Mutating a nanobody against the phosphocarrier protein HPr

The target is the bacterial phosphocarrier protein HPr: MIERELTVTNQLGLHARATARLVQLLSGYGCSATLAAKGREVNAKSIMGVMLLAAGRGTKVLLRVDGEDEQACADAVAALFERGFDENP

The starting binder is a nanobody, numbered sequentially along its chain: QVQLQESGGGLVQAGGSLRLSCAASGSTFSEFFMGWYRQAPGKEREFVAAIDTDFKTGYRDSVKGRFTISRDNAKNTVYLQMNSLKPEDTAVYYCAADLDVRHGNLLYWGQGTQVTVSS

The predicted pose of the binder on its target:
Amino acid sequence: MIERELTVTNQLGLHARATARLVQLLSGYGCSATLAAKGREVNAKSIMGVMLLAAGRGTKVLLRVDGEDEQACADAVAALFERGFDENP
Amino acid sequence: QVQLQESGGGLVQAGGSLRLSCAASGSTFSEFFMGWYRQAPGKEREFVAAIDTDFKTGYRDSVKGRFTISRDNAKNTVYLQMNSLKPEDTAVYYCAADLDVRHGNLLYWGQGTQVTVSS
């Protein structure tokens, strides 16, 4: 199990396009994945869950991944956040 | 078990409004995260809106500002108010319920209601 703190840096935050990118990325990994912020933890592979997290720009989220491919999964998700979901800051 | 039944769909001209309802039965409604998805012909089902047990909401970008999700726990009902409708909103709209979004294990679907927006 890997825990990693990530920061939402894109202007629109974890809105629908960014959430779809995250869920699409995670669909390629077998590990379980959760995001936590603002006192809530949601399944990061659930569009409904991530949208309800309401993580805007500047929000720190905790990624938890657990599975055989957890390291690759964590690295890929961290890279997506570091790129700001390929959106403007 | 949860059973979901949508209603309120129909034919409307662009710029018009519709209000969808989803009645839930069989389980404790107030404990469920509720949402709406839609599916247009030849496309995958896509997220529209969700509302949690604390009434926080989330929306697909293309509907934000035009659609409003709400819930009435006394009536075991979730609503989708759709304003400023566009032909691109044409789809079958599905109500969804999830007991535990942390694990994503229990997602129930209604049968869907058709919304058709003519230009």

Every structure and every effect on binding described here is a computational prediction, not a measurement.

The first variant carries Asp52Asn and Asp54Glu in the binder's CDR2 loop. One would expect it to bind the target more weakly than the starting design does. Both aspartates originally form salt bridges with HPr's Arg40, and Asp52 also rests against that arginine and the target's Leu52. The mutations remove one negative charge and put the other on a longer side chain. This may upset the pairing with Arg40, but the variant cannot be placed reliably on HPr, so its contacts are unknown. The starting design remains the template, meaning the best design so far, on which the next variant is built.

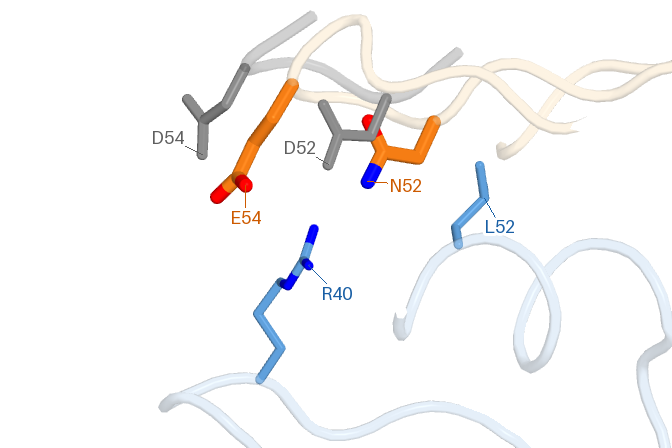
Asp52Asn and Asp54Glu beside target Arg40 and Leu52, with old side chains in gray, new ones in orange and target residues in blue. In every panel, a dashed line is a polar contact in that particular model; some don't hold up in repeat predictions, and the text doesn't count them.

The next change is Asp98Glu with Asp100Phe, both in CDR3, and the predicted effect is a tighter hold on the target. Glu98 keeps the aspartate's contact with HPr's Met48 and, being one carbon longer, also reaches a hydrogen bond with the target's Ser46. Asp100 has no stable partner, whereas the phenylalanine lies across HPr's Val42, Asn43, Ser46 and Gly49. Either the hydrogen bond or the newly covered surface could help, and this variant cannot separate them. It becomes the template.

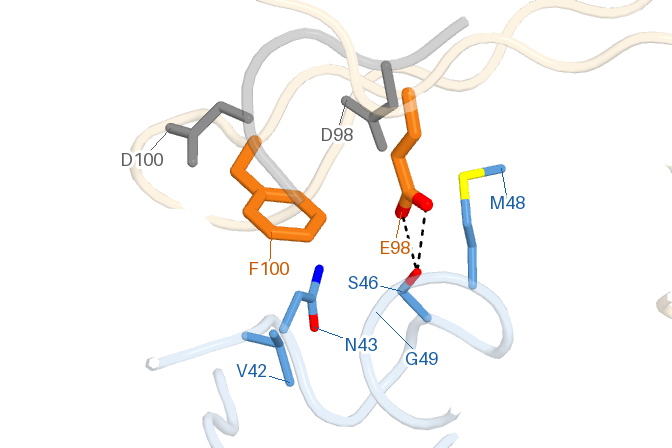
Asp98Glu and Asp100Phe with target Val42, Asn43, Ser46, Met48 and Gly49.

After Glu98Lys and Phe100Tyr, the computed affinity is much lower than the template's. No dependable model of the complex emerges. Lysine reverses the charge of the side chain that bonds to HPr's Ser46, while tyrosine adds a hydroxyl to a ring already lying against the target. Either could be responsible, and neither is kept.

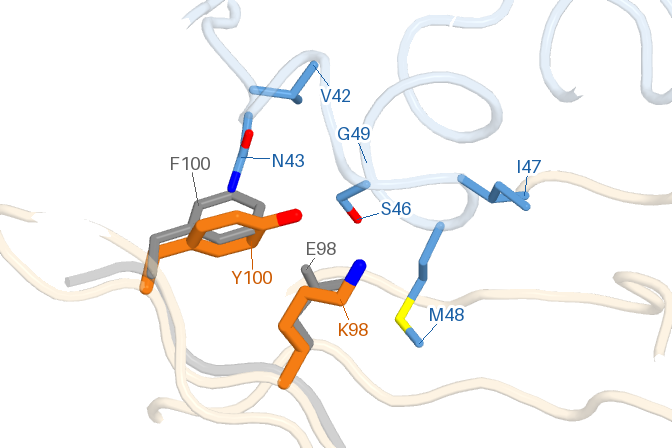
Glu98Lys and Phe100Tyr overlaid on the template's pose, with target Val42, Asn43 and Ser46 through Gly49.

Should Gly58Leu be made in CDR2, recognition of the target is predicted to deteriorate sharply. The glycine only grazes HPr's Met51 and Leu52. Leucine would suit those hydrophobic neighbors chemically, so the likely trouble is its bulk, although the variant has no trustworthy bound structure in which to check this. The template is unchanged.

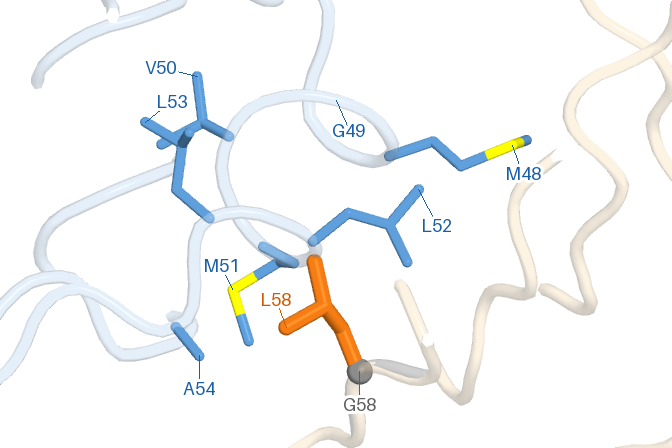
Gly58Leu overlaid on the template's pose, with target residues Met48 through Ala54.

With Asp52Ala and Glu98His, one would expect the binder to hold HPr far more weakly than the template does. Alanine cannot make the salt bridge to the target's Arg40, and histidine puts a mostly neutral ring in place of the carboxylate that bonds to the target's Ser46. The binding mode becomes uncertain, plausibly because two polar anchors are disturbed at once. Both mutations are discarded.

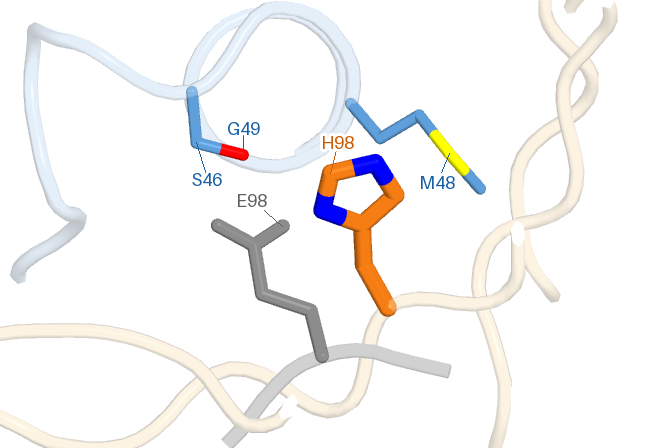
Glu98His with target Ser46, Met48 and Gly49.

The next variant combines Phe33Thr in CDR1 with Glu98Tyr in CDR3, and its modelled hold is much looser. In the template, Phe33 leans on HPr's Leu52, and threonine offers much less nonpolar surface for that job. Tyrosine, meanwhile, replaces the acidic partner of HPr's Ser46 with a bulky neutral ring. The new contacts cannot be established, nor can the loss be assigned to one mutation. The template stands.

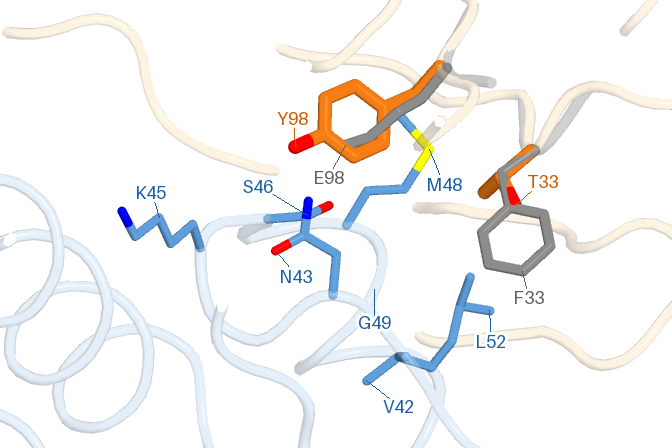
Phe33Thr and Glu98Tyr overlaid on the template's pose, with target residues including Ser46, Met48 and Leu52.

After Glu98Gln alone, the predicted affinity is much lower. Glutamine has nearly the shape of glutamate and can still form hydrogen bonds, yet the variant finds no convincing position on HPr. Because little changes except the swap of a carboxylate for an amide, the site beside the target's Ser46 and Met48 appears to need the negative charge, which also makes for a stronger hydrogen bond acceptor. Glu98 stays.

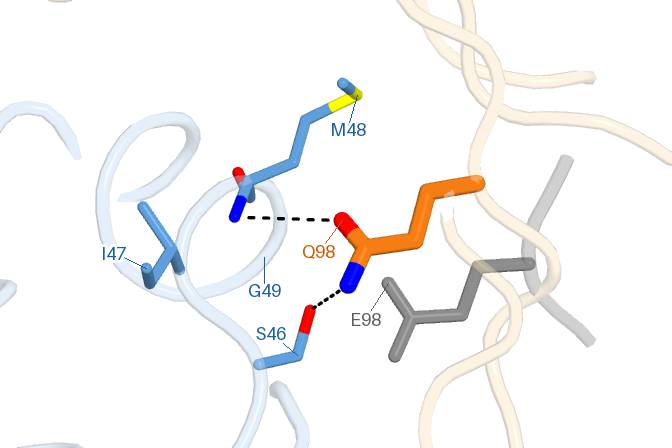
Glu98Gln with target Ser46, Ile47, Met48 and Gly49.

Should Met34Phe and Gly35Ile be made in CDR1, recognition is expected to deteriorate greatly. Both original residues are only just in reach of HPr's Met48, and both replacements are bulkier. They might crowd that methionine or disturb the nanobody's own packing, but the complex is too uncertain to tell. The pair is dropped.

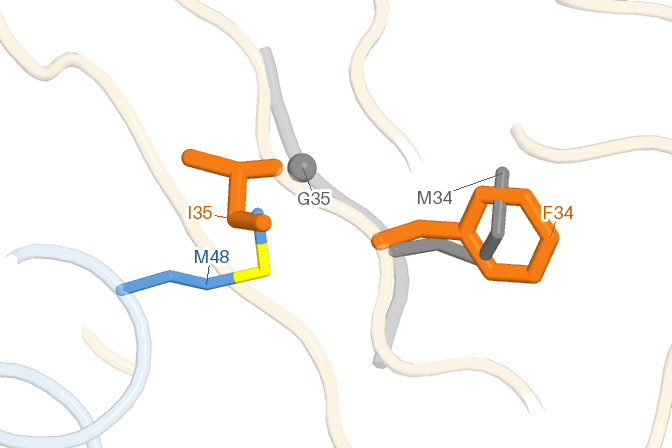
Met34Phe and Gly35Ile overlaid on the template's pose, with target Met48.

One would expect the Asp52Ile variant to bind much more weakly than the template. Isoleucine still touches HPr's Leu52 but gives up the salt bridge with Arg40, and the binder shifts. Its Phe33 moves from the target's Leu52 to Met48, while framework residues Tyr37 and Phe47 lose the target's Met48 and Ile47, respectively. Glu98 gains a hydrogen bond to the backbone of that Ile47, apparently without making up the loss. Hydrophobic contact alone seems insufficient at binder position 52, and the aspartate is retained.

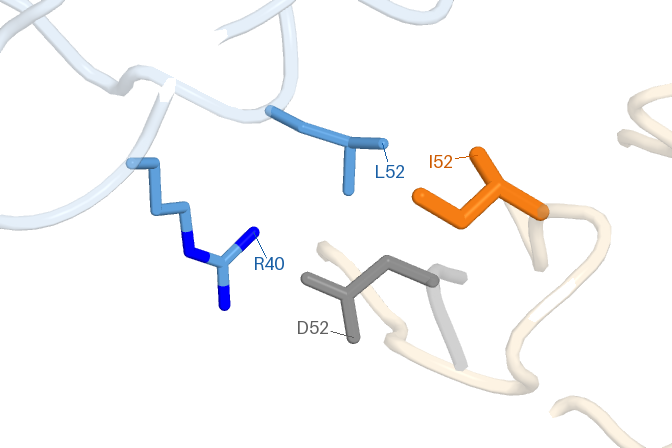
Asp52Ile with target Arg40 and Leu52.

The next change is Phe100Gln, and the predicted hold is neither appreciably tighter nor looser. The ring's contacts with HPr's Val42, Asn43, Ser46 and Gly49 give way to a hydrogen bond from glutamine to the Asn43 backbone. The binder's Phe33 also picks up the target's Met48 and Gly49. These gains may balance the lost packing, which suggests that position 100 need not be aromatic. With no clear advantage to the swap, the template keeps Phe100.

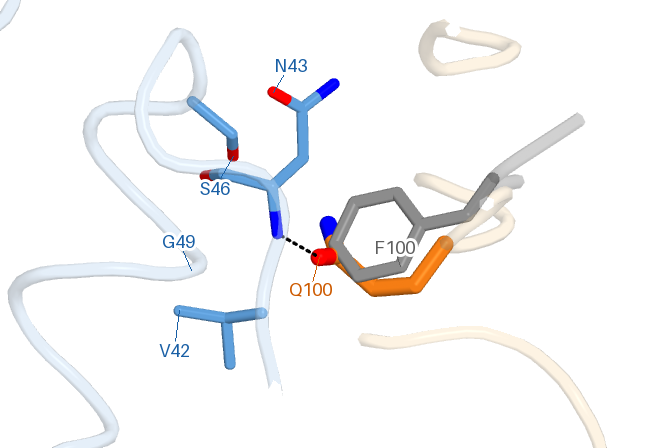
Phe100Gln with target Val42, Asn43, Ser46 and Gly49.

After Asn105Ser in CDR3, the computed affinity is higher. The binder's asparagine merely brushes HPr's Asn43, whereas serine forms a hydrogen bond with it. The shorter side chain probably puts its polar group at a more suitable distance. Elsewhere, the hydrogen bond between binder Asp61 and target His15 disappears, but the overall result is favorable, and Ser105 joins the template.

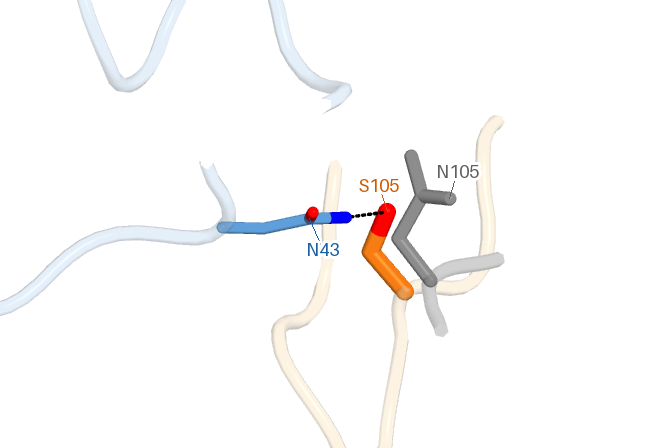
Asn105Ser with target Asn43.

Should Asp52Asn be made on its own, recognition is predicted to deteriorate. Asparagine stays against HPr's Leu52 but loses both the packing and the salt bridge with Arg40. Gains elsewhere do not compensate: binder Phe33 reaches target Gly49, Phe100 reaches target Thr34, and Asp61 regains target His15. Since the two side chains are so alike in size, the result points to the value of the charge opposite Arg40. Asp52 stays.

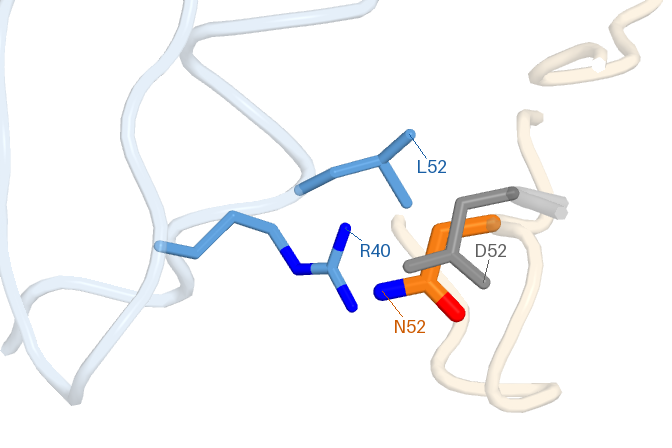
Asp52Asn with target Arg40 and Leu52.

With Lys56Asp in CDR2, one would expect from the modelling a far weaker binder than the template. The lysine sits near HPr's Arg40, a like charge, so an acid looks attractive on paper. Yet the aspartate finds no lasting partner, and the binder settles differently. Its Phe47 leaves the target's Ile47 and Met48, and Asp52 stops packing against Arg40, while Glu98 gains contacts with the target's Ser46 and Ile47. Perhaps another acid near Asp52 and Asp54 unsettles the loop. Lys56 is kept.

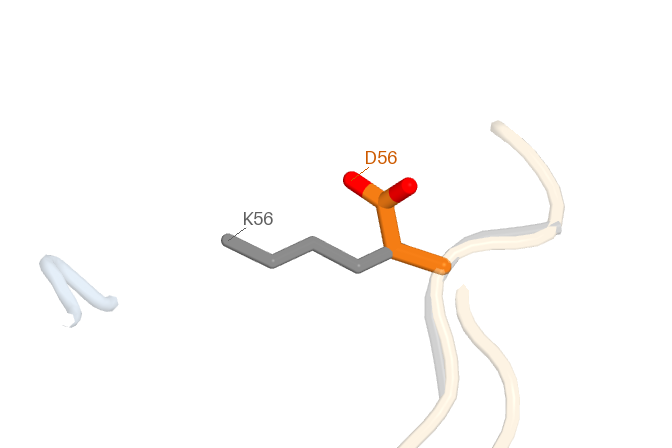
Lys56Asp, with the template overlaid on the variant's pose and no target residue near enough to draw.

The next variant pairs Phe100Asp with Ser105Thr, and its predicted hold is much looser. Of the HPr residues under the phenylalanine, aspartate touches only Asn43. Threonine gives up the hydrogen bond to that asparagine and rests on the target's Ser46. The binder's Asp52 also loses its packing against target Arg40. New contacts, including a backbone hydrogen bond from binder His103 to target Lys45, seem unable to offset these losses. Neither mutation is carried forward.

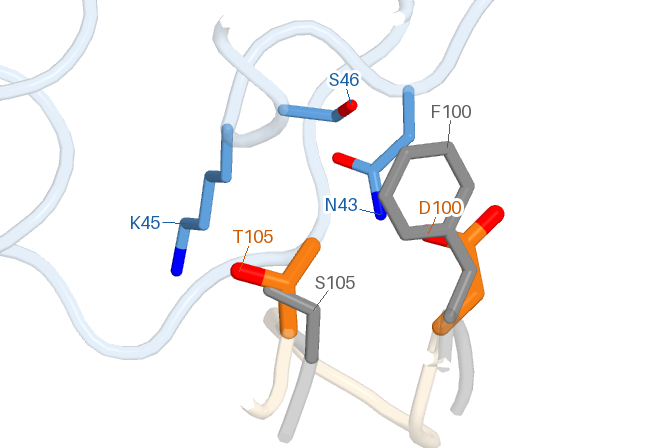
Phe100Asp and Ser105Thr with target Asn43, Lys45 and Ser46, the template overlaid on the variant's pose.

After Ala50Thr and Thr57Ser in CDR2, the modelled affinity is much lower. Binder residue 50 still sits against HPr's Met48 and Leu52, and residue 57 still skims Leu52. Farther away, Asp52 loses its packing with target Arg40, and Phe100 with target Val42. A branched threonine may fit less well than alanine, but the contacts do not really explain so large a drop. The template is unchanged.

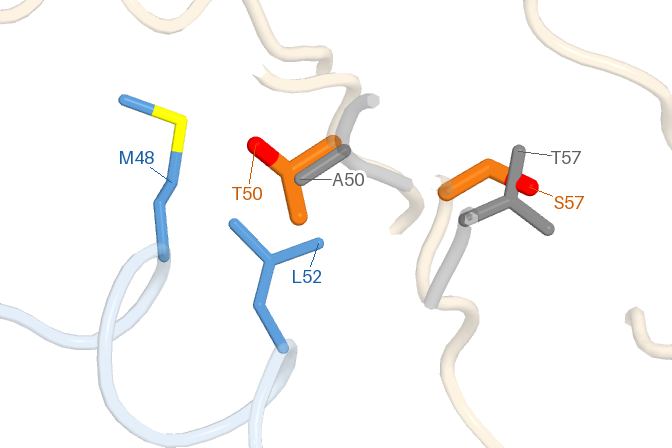
Ala50Thr and Thr57Ser with target Met48 and Leu52.

Should Ser105Thr be made alone, recognition is expected to deteriorate. Threonine touches HPr's Asn43 without hydrogen bonding to it, and the binder's Phe100 loses the target's Val42. The extra methyl group may turn the hydroxyl away from its partner. The loss is smaller than when Phe100Asp accompanies this mutation, suggesting that aspartate at position 100 has a cost of its own. Ser105 stays.

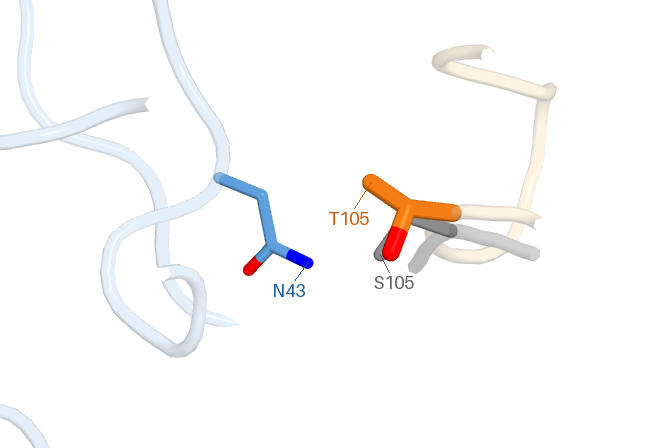
Ser105Thr with target Asn43.

One would expect the Gly58Ala variant to bind more tightly than the template. Where glycine hardly reaches HPr's Leu52, alanine's methyl group nestles against both Met51 and Leu52, and the binder's Phe33 gains contact with the target's Met48. Read alongside Gly58Leu, this suggests a small hydrophobic gap with room for a methyl group but not for leucine. Ala58 enters the template.

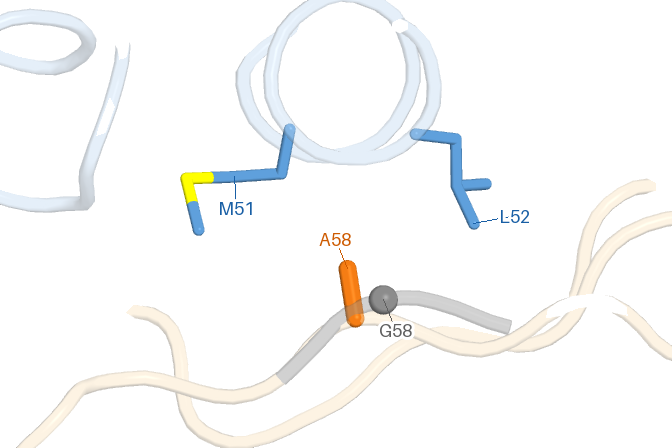
Gly58Ala with target Met51 and Leu52.

The next change is Asp52Tyr with Tyr59Phe, both in CDR2, and the predicted hold is much looser. Tyr52 lies against HPr's Arg40 and Leu52 but cannot form the salt bridge, while binder residue 59 remains at the fringe of the target's Met51. Phe100 loses the target's Ser46 and Gly49, although Phe33 gains that glycine. The missing charge is a likely cause, given the other mutations of Asp52, but Tyr59Phe may contribute. Neither is kept.

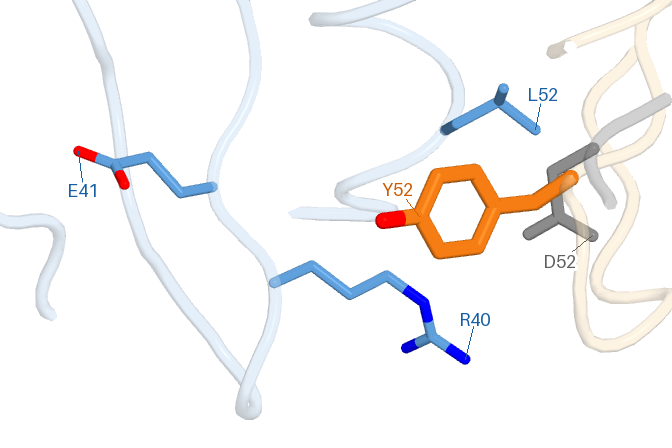
Asp52Tyr with target Arg40, Glu41 and Leu52.

The best design overall carries Gly58Ala, Asp98Glu, Asp100Phe and Asn105Ser. Its interface is modelled with confidence, and it is predicted to bind far better than the starting nanobody.

Its sequence is: QVQLQESGGGLVQAGGSLRLSCAASGSTFSEFFMGWYRQAPGKEREFVAAIDTDFKTAYRDSVKGRFTISRDNAKNTVYLQMNSLKPEDTAVYYCAAELFVRHGSLLYWGQGTQVTVSS

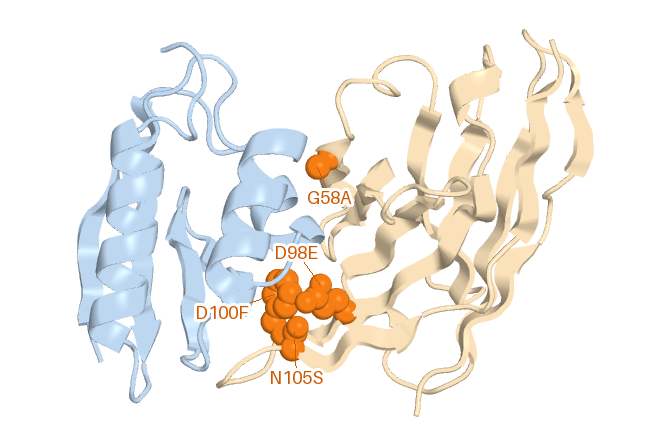
The whole final complex, with HPr in pale blue, the binder in pale orange and the side chains that differ from the start as orange spheres.

The predictions favor a binder that covers HPr's helical hydrophobic patch of Ile47, Met48, Met51 and Leu52 with a mix of large and small side chains: aromatic rings at binder positions 33 and 47, and alanines at 50 and 58. Around that patch they favor precisely matched polar partners. Asp52 pairs with the target's Arg40, Glu98 bonds to its Ser46, and Ser105 bonds to its Asn43. Asp61 also bonds to the target's His15, though that contact appears dispensable. At binder position 100, phenylalanine covers the surface around HPr's Val42 and Asn43, and a hydrogen-bonding glutamine does about as well where tested.

The predictions disfavor removing the negative charge at binder position 52 or 98, even with an amide of similar shape. They also disfavor leucine at 58, threonine at 105, aspartate at 56 and probably aspartate at 100. Extra bulk at 34, 35 or 50 is suspect too, though it appears only in paired mutations. What they reward is keeping both acidic anchors in place and filling the spaces nearby with side chains just large enough to reach their partners.